Client: The target is cell differentiation protein rcd1 from Solanum: MLLLEVTSVYRKFSPSMLSMREATRVCCALALFQVLANNPETRRGLIKAKIPCYFYPFLKPCEDHDEPLEHVRITTLGVLGDLTKFDDPYGSQALHLFLESEVVPLCLKCMDACDEMSRKLATLIVMKILTQESGLTYCCATPERFFAIVQVLR

The starting nanobody, numbered sequentially along its chain, is: QVQLVETGGGLVQTGGSLRLSCKASGRDFSLYSMGWFRQAPGKERDFVAKIRPSRGTTTYADSVKGRFTISRDNASNMVYLLMNNLKPEDTAVYYCAASNWVRSGGIIFTLEKYWGQGTQVTVSS

In silico complex, binder last:
Amino acid sequence: MLLLEVTSVYRKFSPSMLSMREATRVCCALALFQVLANNPETRRGLIKAKIPCYFYPFLKPCEDHDEPLEHVRITTLGVLGDLTKFDDPYGSQALHLFLESEVVPLCLKCMDACDEMSRKLATLIVMKILTQESGLTYCCATPERFFAIVQVLR
Amino acid sequence: QVQLVETGGGLVQTGGSLRLSCKASGRDFSLYSMGWFRQAPGKERDFVAKIRPSRGTTTYADSVKGRFTISRDNASNMVYLLMNNLKPEDTAVYYCAASNWVRSGGIIFTLEKYWGQGTQVTVSS
């Protein structure tokens, strides 16, 4: 049910295609995922099923004036931020999922090209990843990653 | 009491120029994105230009790129729209807007948005 609400707007996630009503429905579904992310048992289930990967289409940069898309992106970053609790018993699985996926490149693009709230939330995610040893190793593994991070943190 | 008041509208010939001004009062808008929208008769309100609070990054609608310039002066709480090479299709009521996404708890985000009353711009053939 909740995942269907998220995937139902994939085709409409383009400038001027998504209504505020549709954005609100998706944001409500994301809010329920956030409730699940705050409970350790259900958080573990979300990570094992790779549910966060279904949210990544919402992180693509868009014009700051498209309020429905901004709302969904900001809310998505909020949910992903709650999943950066890497110091609980299942934190290494969440970190591993994030490092194997495109979440870091997507956050860097948000920091560079998105609204102020998206920039703030994406920065917090990247900073939490960088405080982990394997997160730092990932970010320093190539000059391209290192320059990208330094440039947007500037 | 938050107010956005537009001035500088009027009648101008095709190819002419106008500068719109928006004075914001009632709070510090230095942390808000400021923008201009326009509404032609019988049409929906359309985005024209926005300037972000940090870095001052500007965004323009495709129809006005290269002709319009948005700027802001935070010391005076002013936002400007310089409109050059005006065309009849630019005829509309122009509205100043201020916006800021705020987090009201958890992942609840709301857009705090204010509008001016508008100023008429008419471009004659």

Consultant: All structures and binding outcomes here come from computation, not measurement.

Client: What does W to Y at position 101 do?

Consultant: This CDR3 tryptophan hydrogen-bonds to the target's E70 and packs against E70, H71, I74 and M117. Predicted binding is greatly reduced, and no reliable pose emerges. Tyrosine's smaller ring probably cannot supply the same packing and hydrogen bond together.

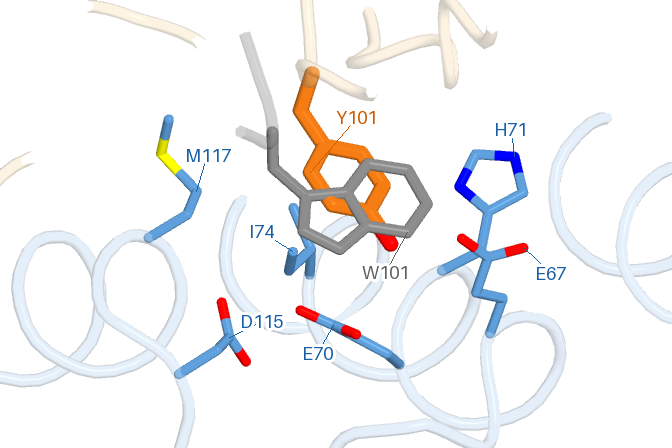
W to Y at position 101 near target E70, H71, I74 and M117, with the old side chain gray, the new one orange and target residues blue. In every panel, a dashed line is a polar contact in that particular model; some don't hold up in repeat predictions, and the text doesn't count them.

Client: And R to S at position 52 with I to A at position 107?

Consultant: In CDR2, R52 forms a salt bridge with target D64 and a hydrogen bond to C114's backbone. In CDR3, I107 rests against target A31, Q34, T75 and G78. Predicted binding is improved, so this candidate becomes the parent. S52 makes no consistent contact, A107 keeps A31 and Q34, and binder K50 leaves D64. Lost contacts hardly explain a gain, and neither substitution can yet take credit.

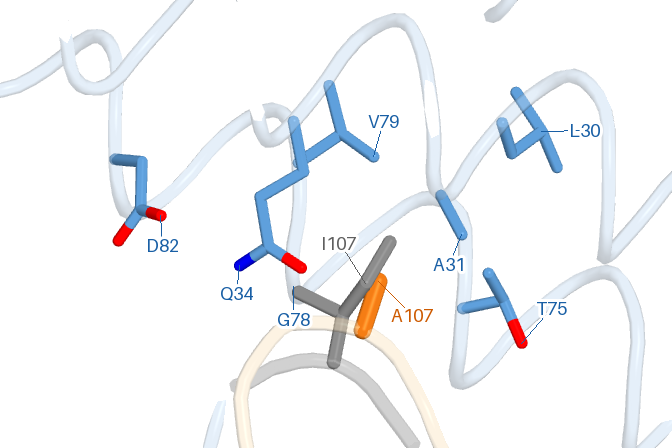
I to A at position 107, near target A31, Q34, T75 and G78.

Client: What about F to W at position 109?

Consultant: F109, in CDR3, lies against target I74, T75, M117 and L121, while its backbone hydrogen-bonds to H71. The substitution is predicted to be deleterious. Tryptophan keeps all those partners, so the contacts give no explanation, though its larger ring may fit less comfortably.

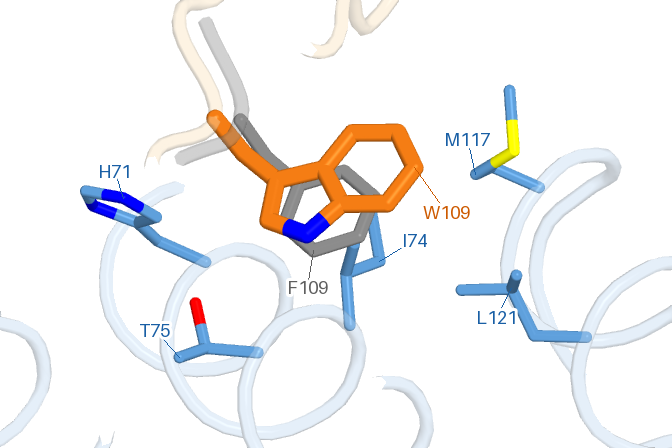
F to W at position 109, near target H71, I74, T75, M117 and L121.

Client: How does R to L at position 103 fare?

Consultant: This CDR3 arginine only grazes target G78, D82, M117 and L121. Predicted binding is reduced. Leucine finds no lasting contact, although binder K50 returns to D64. A positive charge near acidic D82 may help even without close contact.

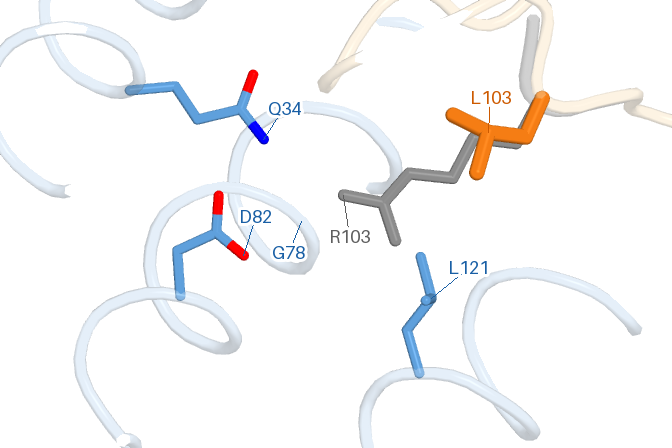
R to L at position 103, near target G78, D82 and L121.

Client: Suppose we combine S to K at position 54 with W to L at position 101?

Consultant: S54, in CDR2, hydrogen-bonds to target E116 and R119, and W101 bonds to E70 while covering H71, I74 and M117. The pair is predicted to be severely damaging, leaving no dependable pose. The tyrosine result makes losing tryptophan the likelier cause, but the two effects are not separated here.

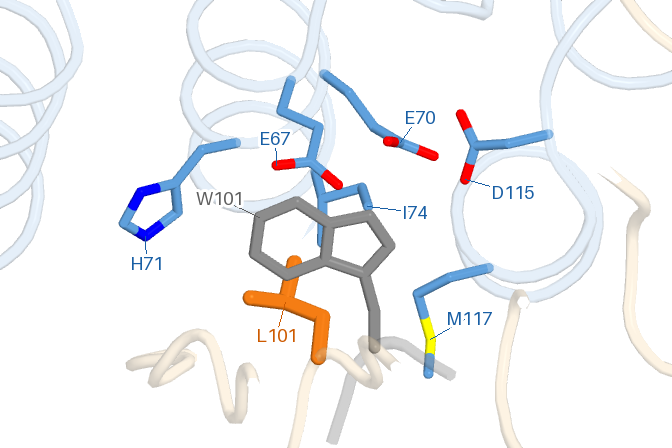
W to L at position 101, near target E70, H71, I74 and M117.

Client: What happens with L to F at position 111?

Consultant: L111, in CDR3, leans on target E67. Predicted binding is reduced. Phenylalanine still touches E67, and binder W101 now does too, but binder K113 loses its salt bridge to that glutamate. The ring may crowd out the charge pair.

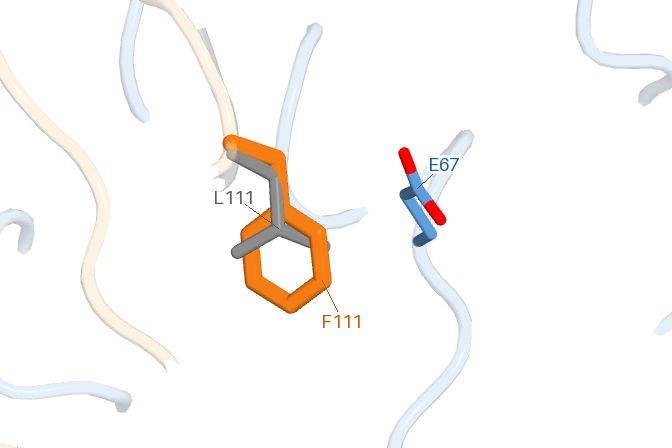
L to F at position 111, beside target E67.

Client: And S to V at position 54?

Consultant: The serine's hydrogen bonds go to target E116 and R119. The substitution is predicted to be neutral, and the parent stays. Valine has no hydroxyl and holds no regular contact, suggesting those bonds contribute little overall.

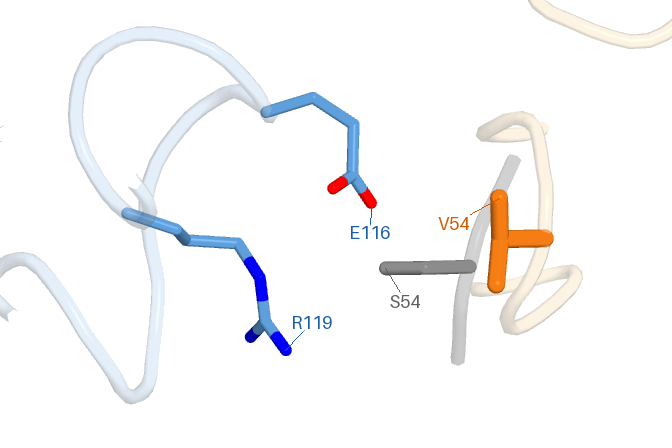
S to V at position 54, near target E116 and R119.

Client: What about F to Q at position 109?

Consultant: The phenylalanine covers the target's largely hydrophobic patch of I74, T75, M117 and L121. Predicted binding is sharply reduced, with no trustworthy pose. A flexible, polar amide is probably a poor replacement for a flat, nonpolar ring.

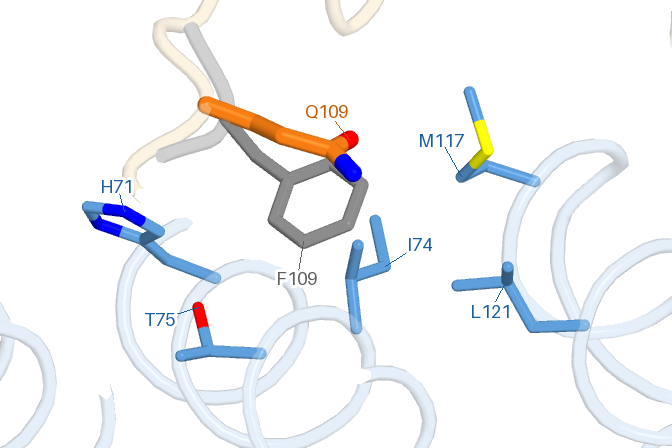
F to Q at position 109, near target I74, T75, M117 and L121.

Client: What does reverting S to R at position 52 do?

Consultant: The parent's serine has no stable partner on the target. Predicted binding is essentially unchanged, so serine stays. Arginine regains the D64 salt bridge and bonds to the backbones of target A113 and C114, but sits near R119, where repulsion may offset those gains. This points to alanine at binder position 107 as the source of the earlier improvement.

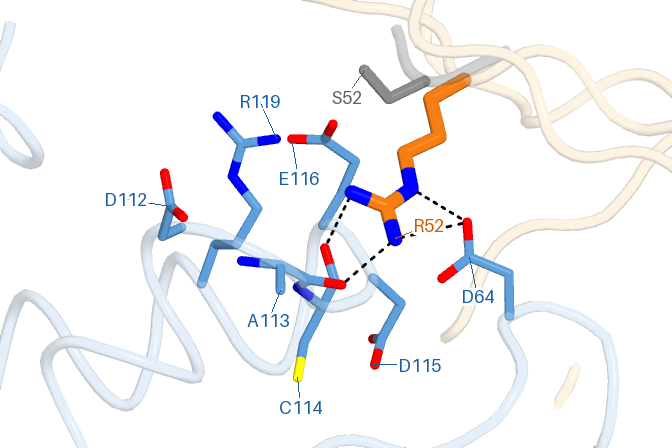
S to R at position 52, near target D64, A113, C114 and R119.

Client: And T to R at position 57?

Consultant: This CDR2 threonine just brushes target R119. The substitution is predicted to be tolerated, without enough benefit to replace the parent. Arginine hydrogen-bonds to the backbone of target D112 but brings its charge close to R119, and the effects may cancel.

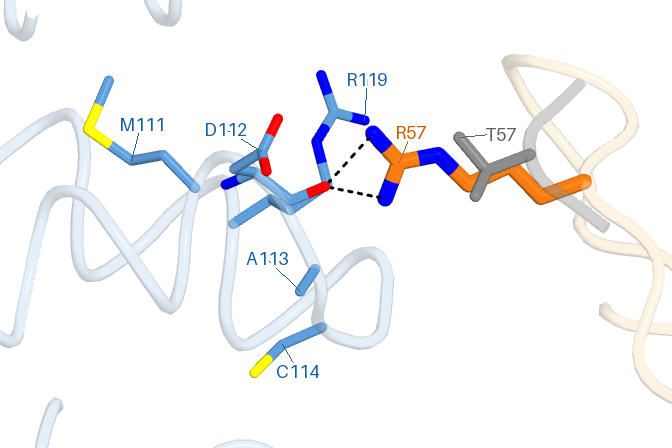
T to R at position 57, near target D112 and R119.

Client: How about S to E at position 54 with F to E at position 109?

Consultant: S54 bonds to target E116 and R119, while F109 occupies the patch around I74 and L121. Together the substitutions are predicted to be strongly deleterious. The nanobody takes a different pose, with E54 skimming target H96 and E109 lacking a consistent partner. Burying a charge on that hydrophobic patch is probably costly, though E54 may contribute too.

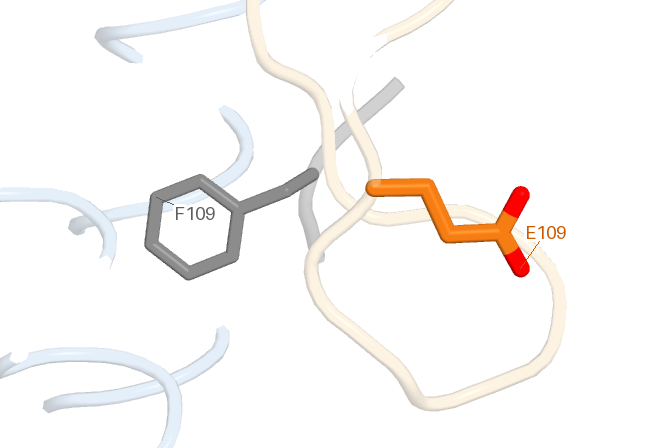
F to E at position 109, with the parent laid onto the candidate's pose.

Client: What about P to A at position 53 with A to N at position 107?

Consultant: P53, in CDR2, touches target E116, and A107 touches A31 and Q34. Predicted binding is about unchanged, and neither substitution is kept. A53 retains E116, while N107 hydrogen-bonds to target Q34 and T75's backbone and touches G78. Elsewhere, binder S54 and W101 add contacts while R55 stops packing against target R119. The new bonds may merely replace bonds to water.

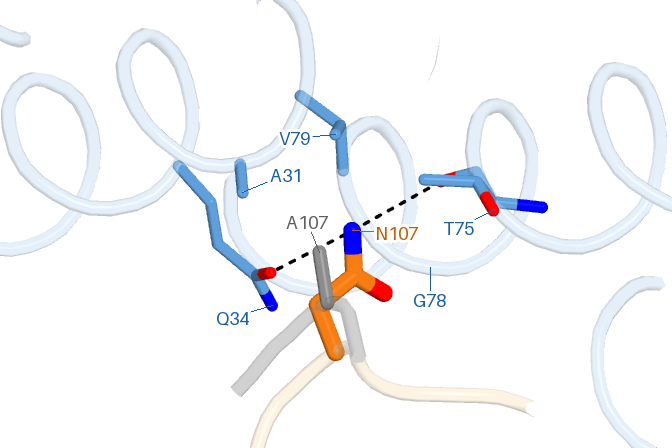
A to N at position 107, near target Q34, T75 and G78.

Client: And G to A at position 106 with F to L at position 109?

Consultant: G106, in CDR3, makes glancing contact with target Q34, and F109 sits on I74, T75, M117 and L121. This candidate is predicted to be heavily damaging and yields no credible pose. Leucine may cover too little of the patch, or the loop may need glycine's flexibility.

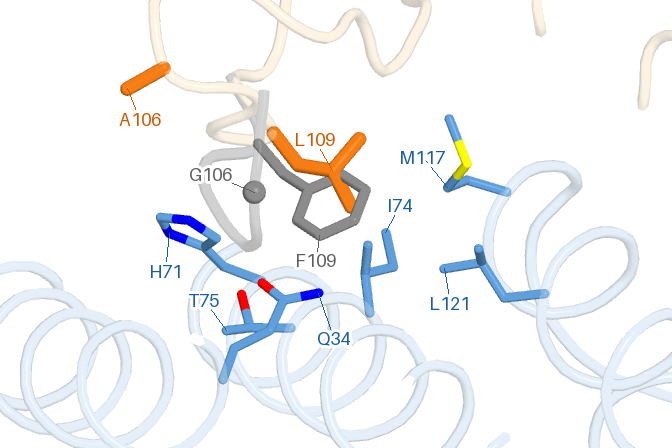
F to L at position 109 and G to A at position 106, laid onto the parent's pose near target Q34, I74, M117 and L121.

Client: What does L to Y at position 111 do?

Consultant: The leucine's partner is target E67. The substitution is predicted to be deleterious. As with phenylalanine, the ring and binder W101 both touch E67 while binder K113's salt bridge disappears, again suggesting crowding.

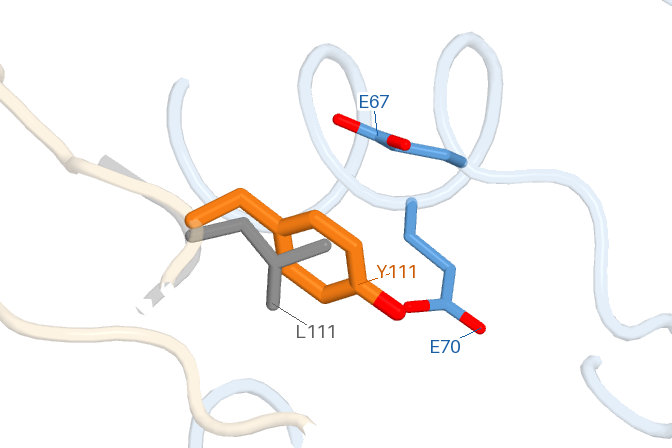
L to Y at position 111, near target E67 and E70.

Client: And L to V at position 111?

Consultant: Starting from that same contact with target E67, predicted binding is unchanged, so leucine remains. Valine scarcely reaches E67, but binder K113 keeps its salt bridge. W101 gains the E67 contact here too, so the lost bridge better explains the aromatic results.

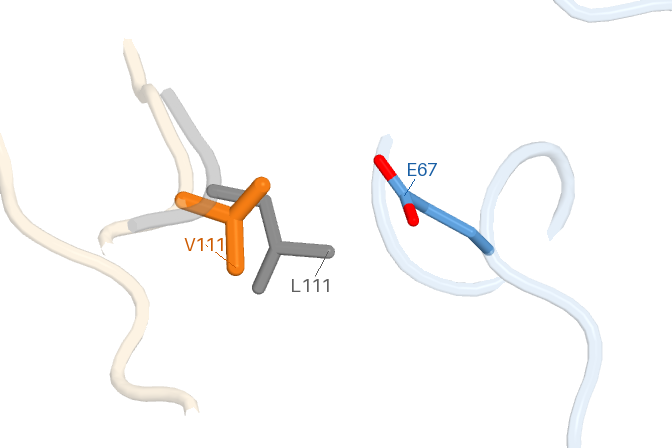
L to V at position 111, beside target E67.

Client: What about S to K at position 54 by itself?

Consultant: Serine bonds to target E116 and R119. The substitution is predicted to be beneficial, making this candidate the parent. Lysine gives up those bonds and lies against E116, while binder R103 gains a salt bridge to target D82. Its charge may suit E116, an advantage valine lacks, although no salt bridge appears there. This also implicates leucine at position 101 in the earlier paired loss.

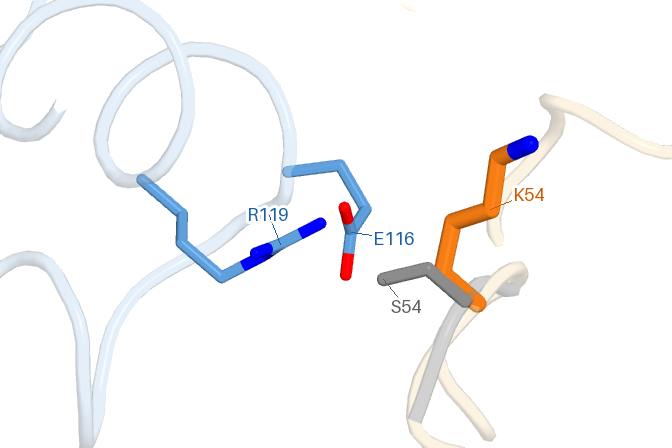
S to K at position 54, near target E116 and R119.

Client: And A to S at position 107?

Consultant: In this parent, the alanine contacts only target Q34. Predicted binding is reduced. Serine adds hydrogen bonds to Q34 and the backbone of target V79, but binder R55 loses a salt bridge to target D112. That distant loss may matter, though the local contacts do not explain the result.

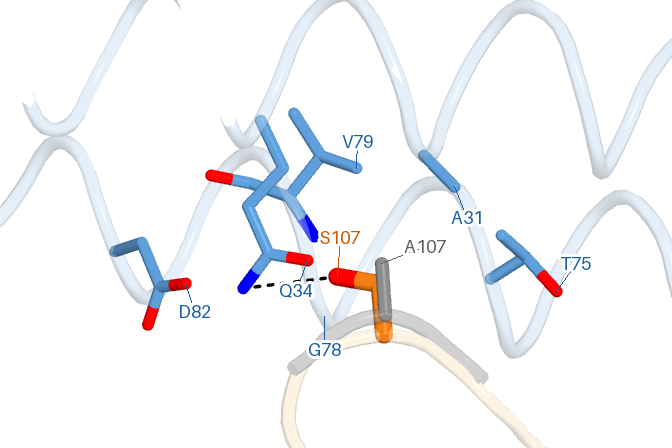
A to S at position 107, near target Q34 and V79.

Client: Which design comes out best overall?

Consultant: The one carrying R to S at position 52, S to K at position 54 and I to A at position 107. Its predicted binding is improved over the start, with moderate confidence in the modelled interface: QVQLVETGGGLVQTGGSLRLSCKASGRDFSLYSMGWFRQAPGKERDFVAKISPKRGTTTYADSVKGRFTISRDNASNMVYLLMNNLKPEDTAVYYCAASNWVRSGGAIFTLEKYWGQGTQVTVSS

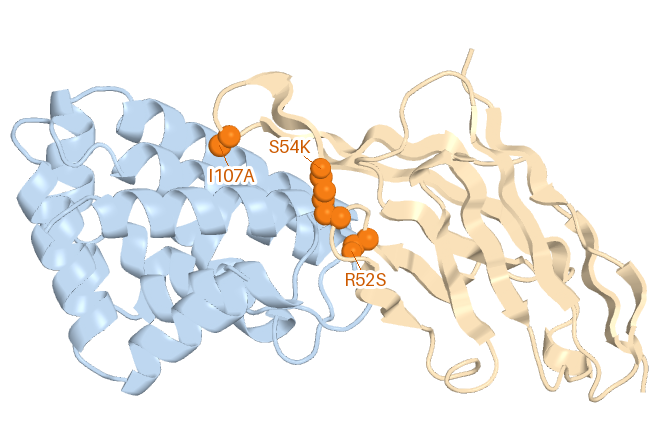
The final complex, with the target pale blue, the binder pale orange and side chains differing from the start as orange spheres.

Client: What does this target want from a binder?

Consultant: The predictions favor two CDR3 aromatics on the target's helical surface: tryptophan at position 101, bonding to E70 and covering H71, I74 and M117, and phenylalanine at 109, against I74, T75, M117 and L121. Every candidate replacing either has reduced predicted binding.

Around them, the predictions favor positive binder residues facing target acids: K50 with E70, K54 beside E116, R55 with D112, R103 with D82 and K113 with E67. Alanine suits binder position 107, leucine or valine suits 111, and positions 52 and 57 tolerate the alternatives tried.

They disfavor aromatics at 111, leucine at 103, serine at 107, and a larger or polar side chain at 109. Extra hydrogen bonds alone do not reliably improve predicted binding.